# Fitting a nanobody to a YbjN domain

How does a binder grip a surface that offers little grease? This site, on a YbjN domain-containing protein from the Bacteroidota/Chlorobiota group, consists mostly of strands, where a tyrosine and some leucines lie among histidines, acids and amides. A nanobody must cover the nonpolar patches while leaving the polar groups with partners.

Target sequence: MSSQFTHSIKLIEELLGVEFSNDGNLYSVNLKNSKTHTDIHVELHLEAENNFLVSVYTNNCHLQLQNCSNIIVSNMLEEFIFTSETEEFISGMIISKQGDCSLYSNVKKSILNSDFSELNSEKLLSAVALSITESAN

Starting nanobody: QVQLVESGGGLVQVGGSLRLSCVVSGSIDSYIALGWYRQAPGKRREMVADILSDGSTNYAGSVKGRFTISRDNAKKTSYLQMNNVKPEDTGVYYCRLIGSSSYWGQGTQVTVSS

All structures here are computed, and every verdict on binding comes from a predicted interface rather than a measurement. Numbering runs sequentially along each chain, with no antibody scheme. Each variant changes the nanobody and is compared with the template, the best design so far.

## R96K

What happens when one positive side chain replaces another in CDR3? With R96K, predicted affinity falls. The binder's Arg96 forms a salt bridge with the target's Glu43, while the lysine variant cannot be placed reliably. Charge alone seems insufficient; arginine's reach and broad guanidinium group may matter.

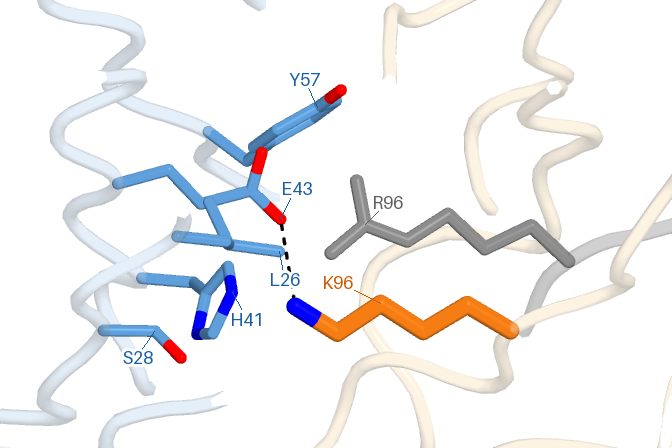
R96K near the target's His41, Glu43 and Tyr57, with the old side chain gray, the new one orange and target residues blue. Only one of the repeated predictions is pictured each time, with dashes for its possible hydrogen bonds; the text goes by what most predictions agree on, which may be fewer bonds.

## L52M

How does methionine compare with leucine in CDR2? L52M is predicted to be harmful. Leu52 rests against the target's Asn59, Asn60 and Cys61, and the variant's docking is uncertain. A longer, more flexible chain may fit this spot less well.

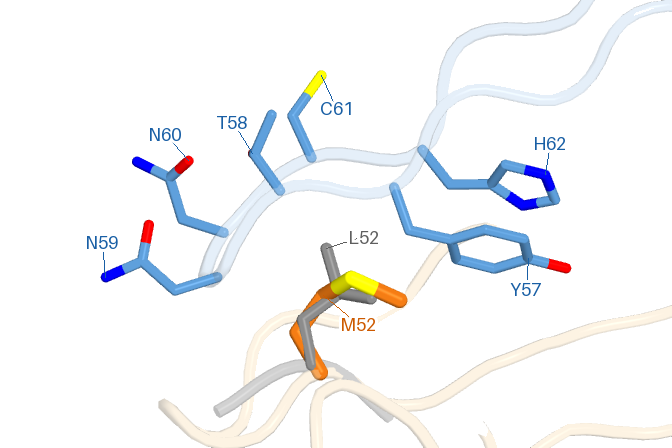
L52M beside target residues Asn59, Asn60 and Cys61.

## L52I+S56E

And isoleucine there, with an acid further along CDR2? Predicted binding is much weaker for L52I+S56E. Ser56 only grazes the target's Asn60, and no dependable arrangement emerges for the variant. Either the branching closer to the backbone or the added charge could be responsible.

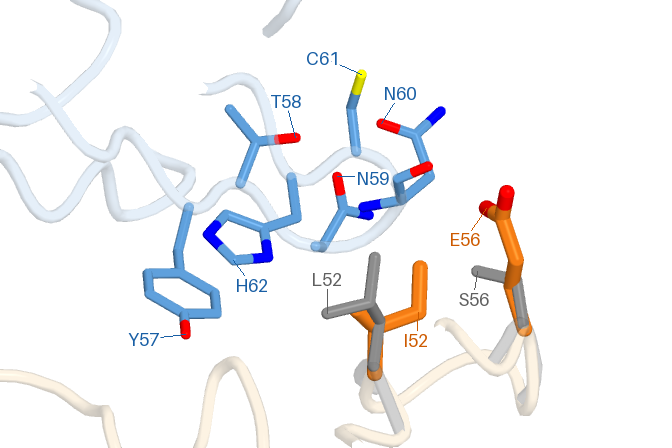
L52I+S56E overlaid on the template's pose, near target residues Asn59, Asn60 and Cys61.

## I32T+S56K

What about threonine in CDR1 and lysine in CDR2? I32T+S56K brings a large predicted loss. Ile32 lies against the target's Asp39, Tyr57 and Thr58; the variant finds no clear placement. Threonine offers the tyrosine ring less hydrocarbon, though Lys56 may share the blame.

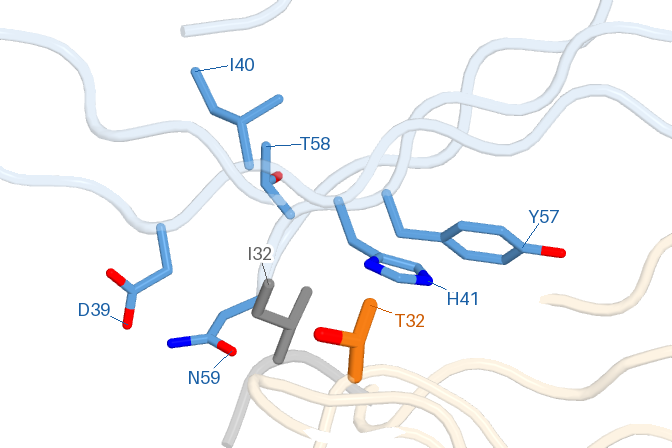
I32T with the target's Asp39, Tyr57 and Thr58.

## I98R

How does a second arginine in CDR3 fare? With I98R, predicted affinity falls sharply. Ile98 nestles against the target's His41 and Tyr57, and with arginine the model settles on no trustworthy complex. Although the target's Glu43 is nearby, this spot appears to prefer a compact, nonpolar group.

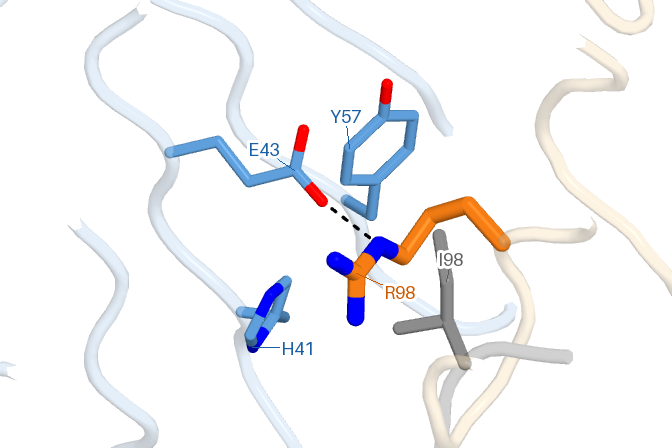
I98R beside target residues His41, Glu43 and Tyr57.

## S53Q+G99D

What if two small residues grow, in CDR2 and CDR3? S53Q+G99D is expected to reduce affinity. The binder's Ser53 hydrogen-bonds to the backbone of the target's Asn59, and the backbone of Gly99 to the target's Asn30. The variant's orientation is unresolved; either change might disturb its loop.

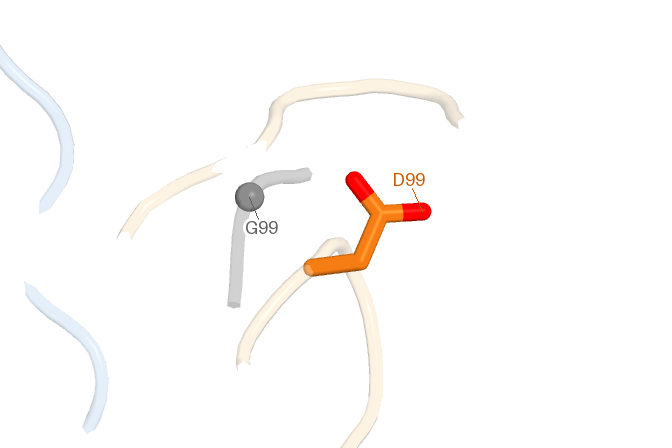
G99D, with no target residue close enough to draw.

## I32Y+S102H

What do rings in CDR1 and CDR3 do? Predicted binding is weaker with I32Y+S102H, and the docking becomes unreliable. Tyrosine may crowd the space that Ile32 fills beside the target's Tyr57. Ser102 merely brushes the target's His41 and Glu43, but a histidine there could also interfere.

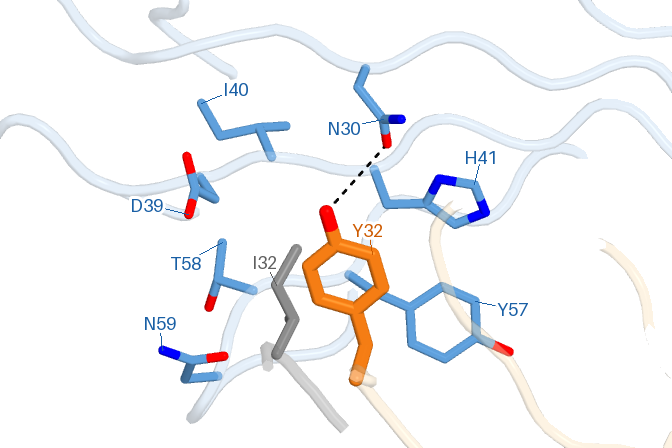
I32Y near the target's Asp39, His41 and Tyr57.

## A33F+D54V

How about more hydrophobic surface in CDR1 and CDR2? A33F+D54V is predicted to be very harmful, leaving no well-defined complex. Ala33 already touches the target's Tyr57, so phenylalanine may lack room. Asp54 shares a backbone hydrogen bond with the target's Asn59 and leans on Asn60, a polar setting that may disfavor valine.

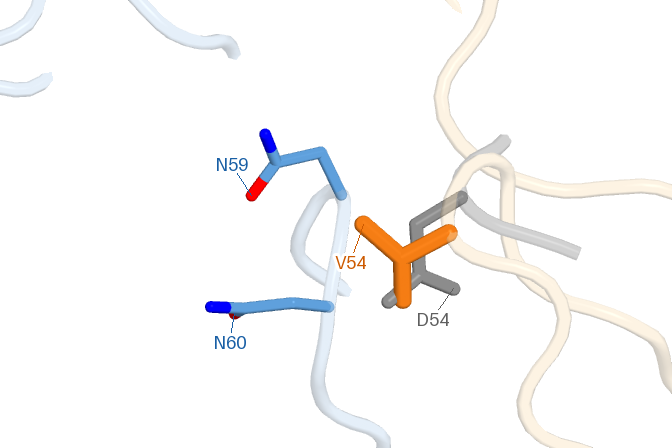
D54V beside target residues Asn59 and Asn60.

## I32T+I98Q

Suppose isoleucines in CDR1 and CDR3 both turn polar? For I32T+I98Q, predicted affinity falls steeply. Both original side chains contact the target's Tyr57, and the variant has no convincing placement. Stripping nonpolar cover from that ring is a plausible cause, though the two changes cannot be separated.

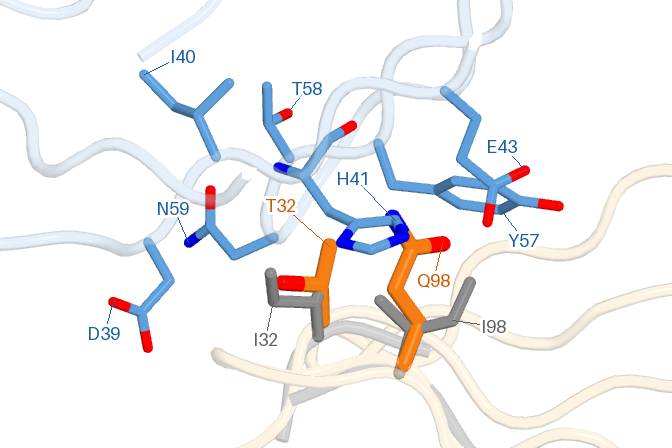
I32T+I98Q superimposed on the template's pose, near the target's His41 and Tyr57.

## D54Q+I98V

What follows from an amide in CDR2 and valine in CDR3? D54Q+I98V gives a predicted gain and becomes the template. Val98 keeps the contact with the target's Tyr57 but leaves His41, while Gln54 only skims the target's Asn59 and Asn60, without the earlier backbone bond.

The binder's Ile32 also loses the target's Asp39 and Thr58, and Gly99 loses its bond to Asn30. These dwindling contacts do not explain the gain, and neither change can claim it alone.

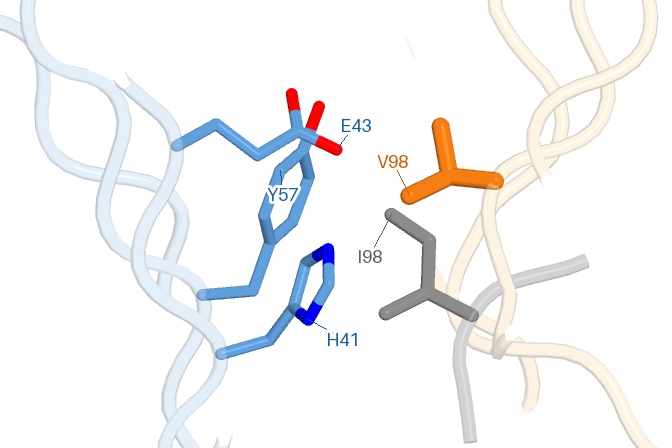
I98V with target residues His41, Glu43 and Tyr57.

## D50Q+G99F

What about glutamine in CDR2 and phenylalanine in CDR3? D50Q+G99F is expected to reduce affinity greatly, and its binding mode is uncertain. Asp50 hydrogen-bonds to the target's His62, which a longer, neutral amide may do less well. Gly99 now hardly reaches the target's His41, but replacing glycine could reshape the loop.

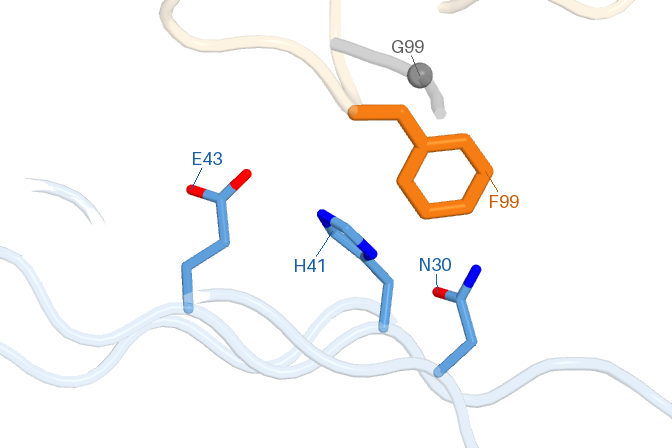
G99F laid onto the template's pose, near the target's Asn30, His41 and Glu43.

## L52D+S53K

How do neighboring opposite charges behave in CDR2? With L52D+S53K, predicted affinity rises, and both changes enter the template. Leu52 had been lying against the target's Tyr57, Asn60 and Cys61; Asp52 just grazes Cys61 and His62. Neither serine nor lysine at 53 holds a steady contact.

The binder shifts. Its framework Tyr37 gains contact with the target's His45, its Arg44 loses a salt bridge with the target's Glu47, and its Glu46 settles against that same acid despite their like charges. The benefit may come from this repositioning as a whole.

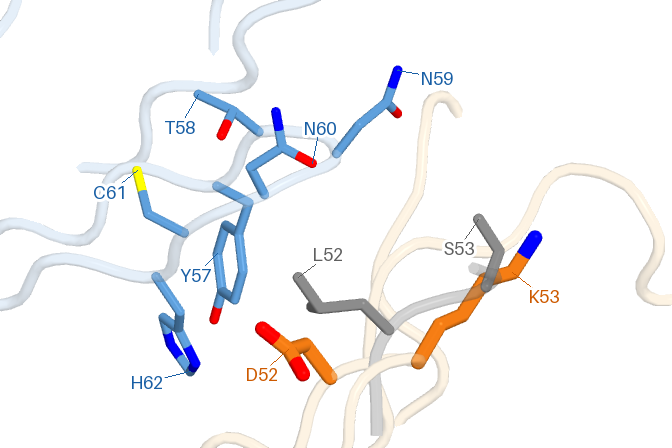
L52D+S53K near target residues Tyr57, Asn60, Cys61 and His62.

## D52S+V98H

What of serine in CDR2 with histidine in CDR3? D52S+V98H produces a large predicted loss, with no reliable docking. Serine removes the charge near the target's His62, while histidine puts a larger, polar ring where Val98 meets the target's Tyr57. Either could matter.

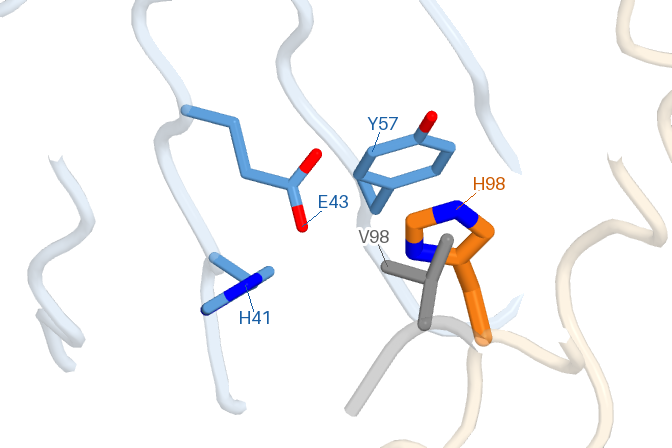
V98H beside the target's His41, Glu43 and Tyr57.

## D52Q+Y59H

And glutamine at 52, with histidine later in CDR2? Predicted binding is far weaker for D52Q+Y59H. Gln52 actually gains contacts, touching the target's Tyr57 and hydrogen-bonding to the backbone of Cys61.

However, the binder's His59 lacks the backbone bond that Tyr59 makes with the target's Gln66. The binder's Glu46 and Met47 also lose their contacts with the target's Glu47, including Met47's backbone hydrogen bond. Losses across the interface seem to outweigh the local additions.

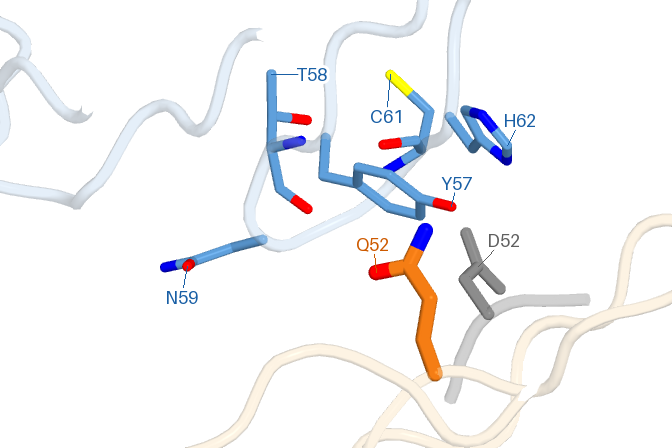
D52Q with target residues Tyr57, Cys61 and His62.

## D50L

What happens when leucine, of similar size, replaces an aspartate in CDR2? D50L is predicted to be very harmful. Asp50 now hydrogen-bonds to the target's Tyr57 and His62 and presses against the latter. Leucine's side chain cannot make such bonds, and the variant's placement is doubtful, which suggests that the carboxylate matters.

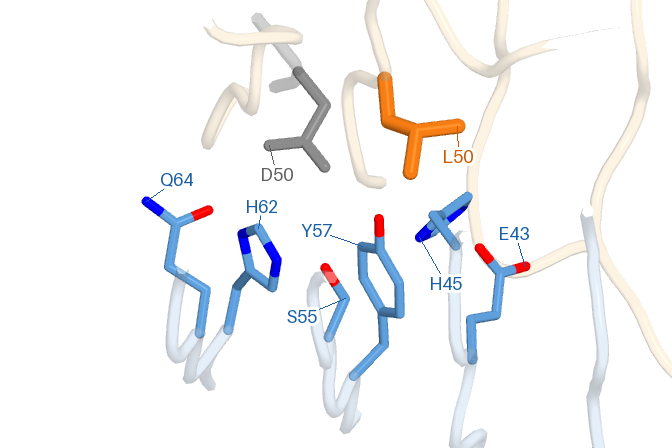
D50L among the target's Tyr57, His62 and Gln64.

## I32T+V98Y

How does threonine in CDR1 combine with tyrosine in CDR3? With I32T+V98Y, predicted affinity falls a long way, and no stable arrangement is found. Ile32 currently touches the target's His41 and Tyr57, and Val98 also meets Tyr57. Threonine may cover too little and tyrosine demand too much space.

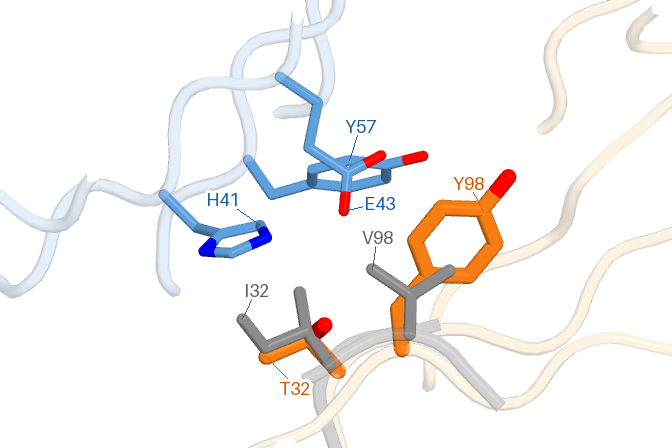
I32T+V98Y overlaid on the template's pose, beside target residues His41, Glu43 and Tyr57.

## I32L

What does moving a methyl branch in CDR1 do? I32L is expected to enhance affinity and is carried into the template. Leu32 contacts the target's His41 and Tyr57 just as isoleucine does, while the binder's Asp50 loses its close packing with the target's His62. The contacts offer no clear explanation; leucine's shape may simply suit the rings better.

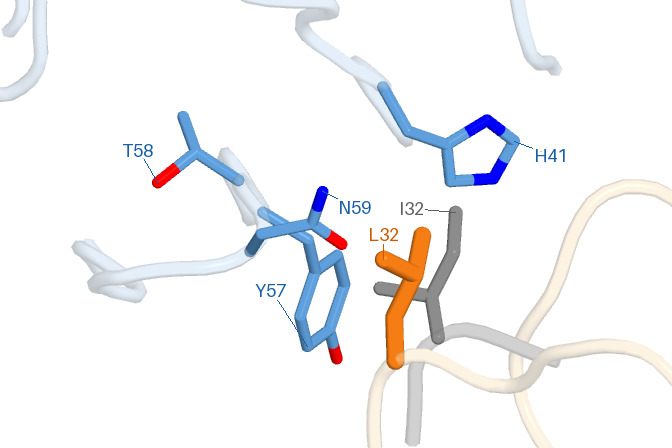
I32L against the target's His41 and Tyr57.

## Q54S+S102W

What if one peripheral residue shrinks and another grows? Q54S+S102W brings a large predicted loss, and the binder's position becomes uncertain. Gln54 in CDR2 only brushes the target's Asn59 and Asn60, as Ser102 in CDR3 does the target's Leu26. Such light contacts explain little, though tryptophan might be too bulky.

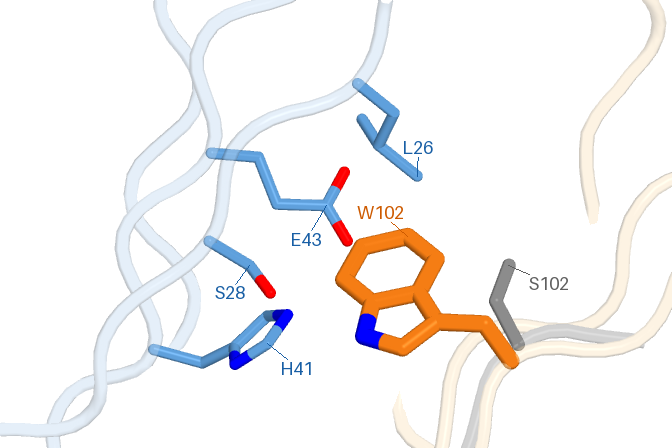
Q54S+S102W at position 102, laid onto the template's pose near the target's Leu26, His41 and Glu43.

## What this target asks of a binder

The best design carries I32L+L52D+S53K+D54Q+I98V. Its predicted binding is much stronger than the starting nanobody's, although confidence in the modelled interface is only moderate.

Final nanobody: QVQLVESGGGLVQVGGSLRLSCVVSGSIDSYLALGWYRQAPGKRREMVADIDKQGSTNYAGSVKGRFTISRDNAKKTSYLQMNNVKPEDTGVYYCRLVGSSSYWGQGTQVTVSS

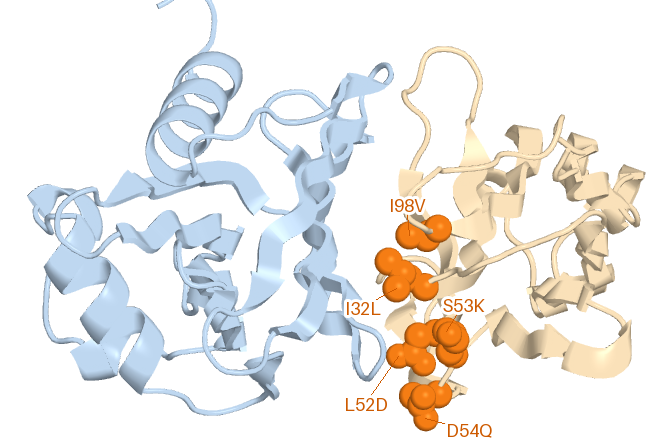
The whole final complex, with the target pale blue, the binder pale orange and side chains that differ from the start as orange spheres.

The predictions favor compact, nonpolar side chains around the target's Tyr57: the binder's Leu32, which also meets the target's His41, along with Ala33 and Val98. Every variant with a polar or aromatic replacement at these positions has weaker predicted binding, though most carry a second change.

Around the target's His62, they favor short hydrogen-bonding groups. The binder's Asp50, Asp52 and Asn58 all bond to it in the final model, and Asp50 also reaches the target's Tyr57 and Gln64. Opposite the target's Glu43, they favor arginine over lysine at binder position 96.

The binder's Tyr59 adds a backbone bond to the target's Gln66. The framework contributes too: Tyr37 meets the target's His45, Met47 meets its Leu53, and Arg44, Glu46 and Met47 gather around its Glu47.

The predictions argue against replacing the binder's Asp50 or Arg96 and against crowding the target's Tyr57. Less firmly, since the changes come in pairs, they also discourage enlarging the binder's Ser56, Gly99 or Ser102.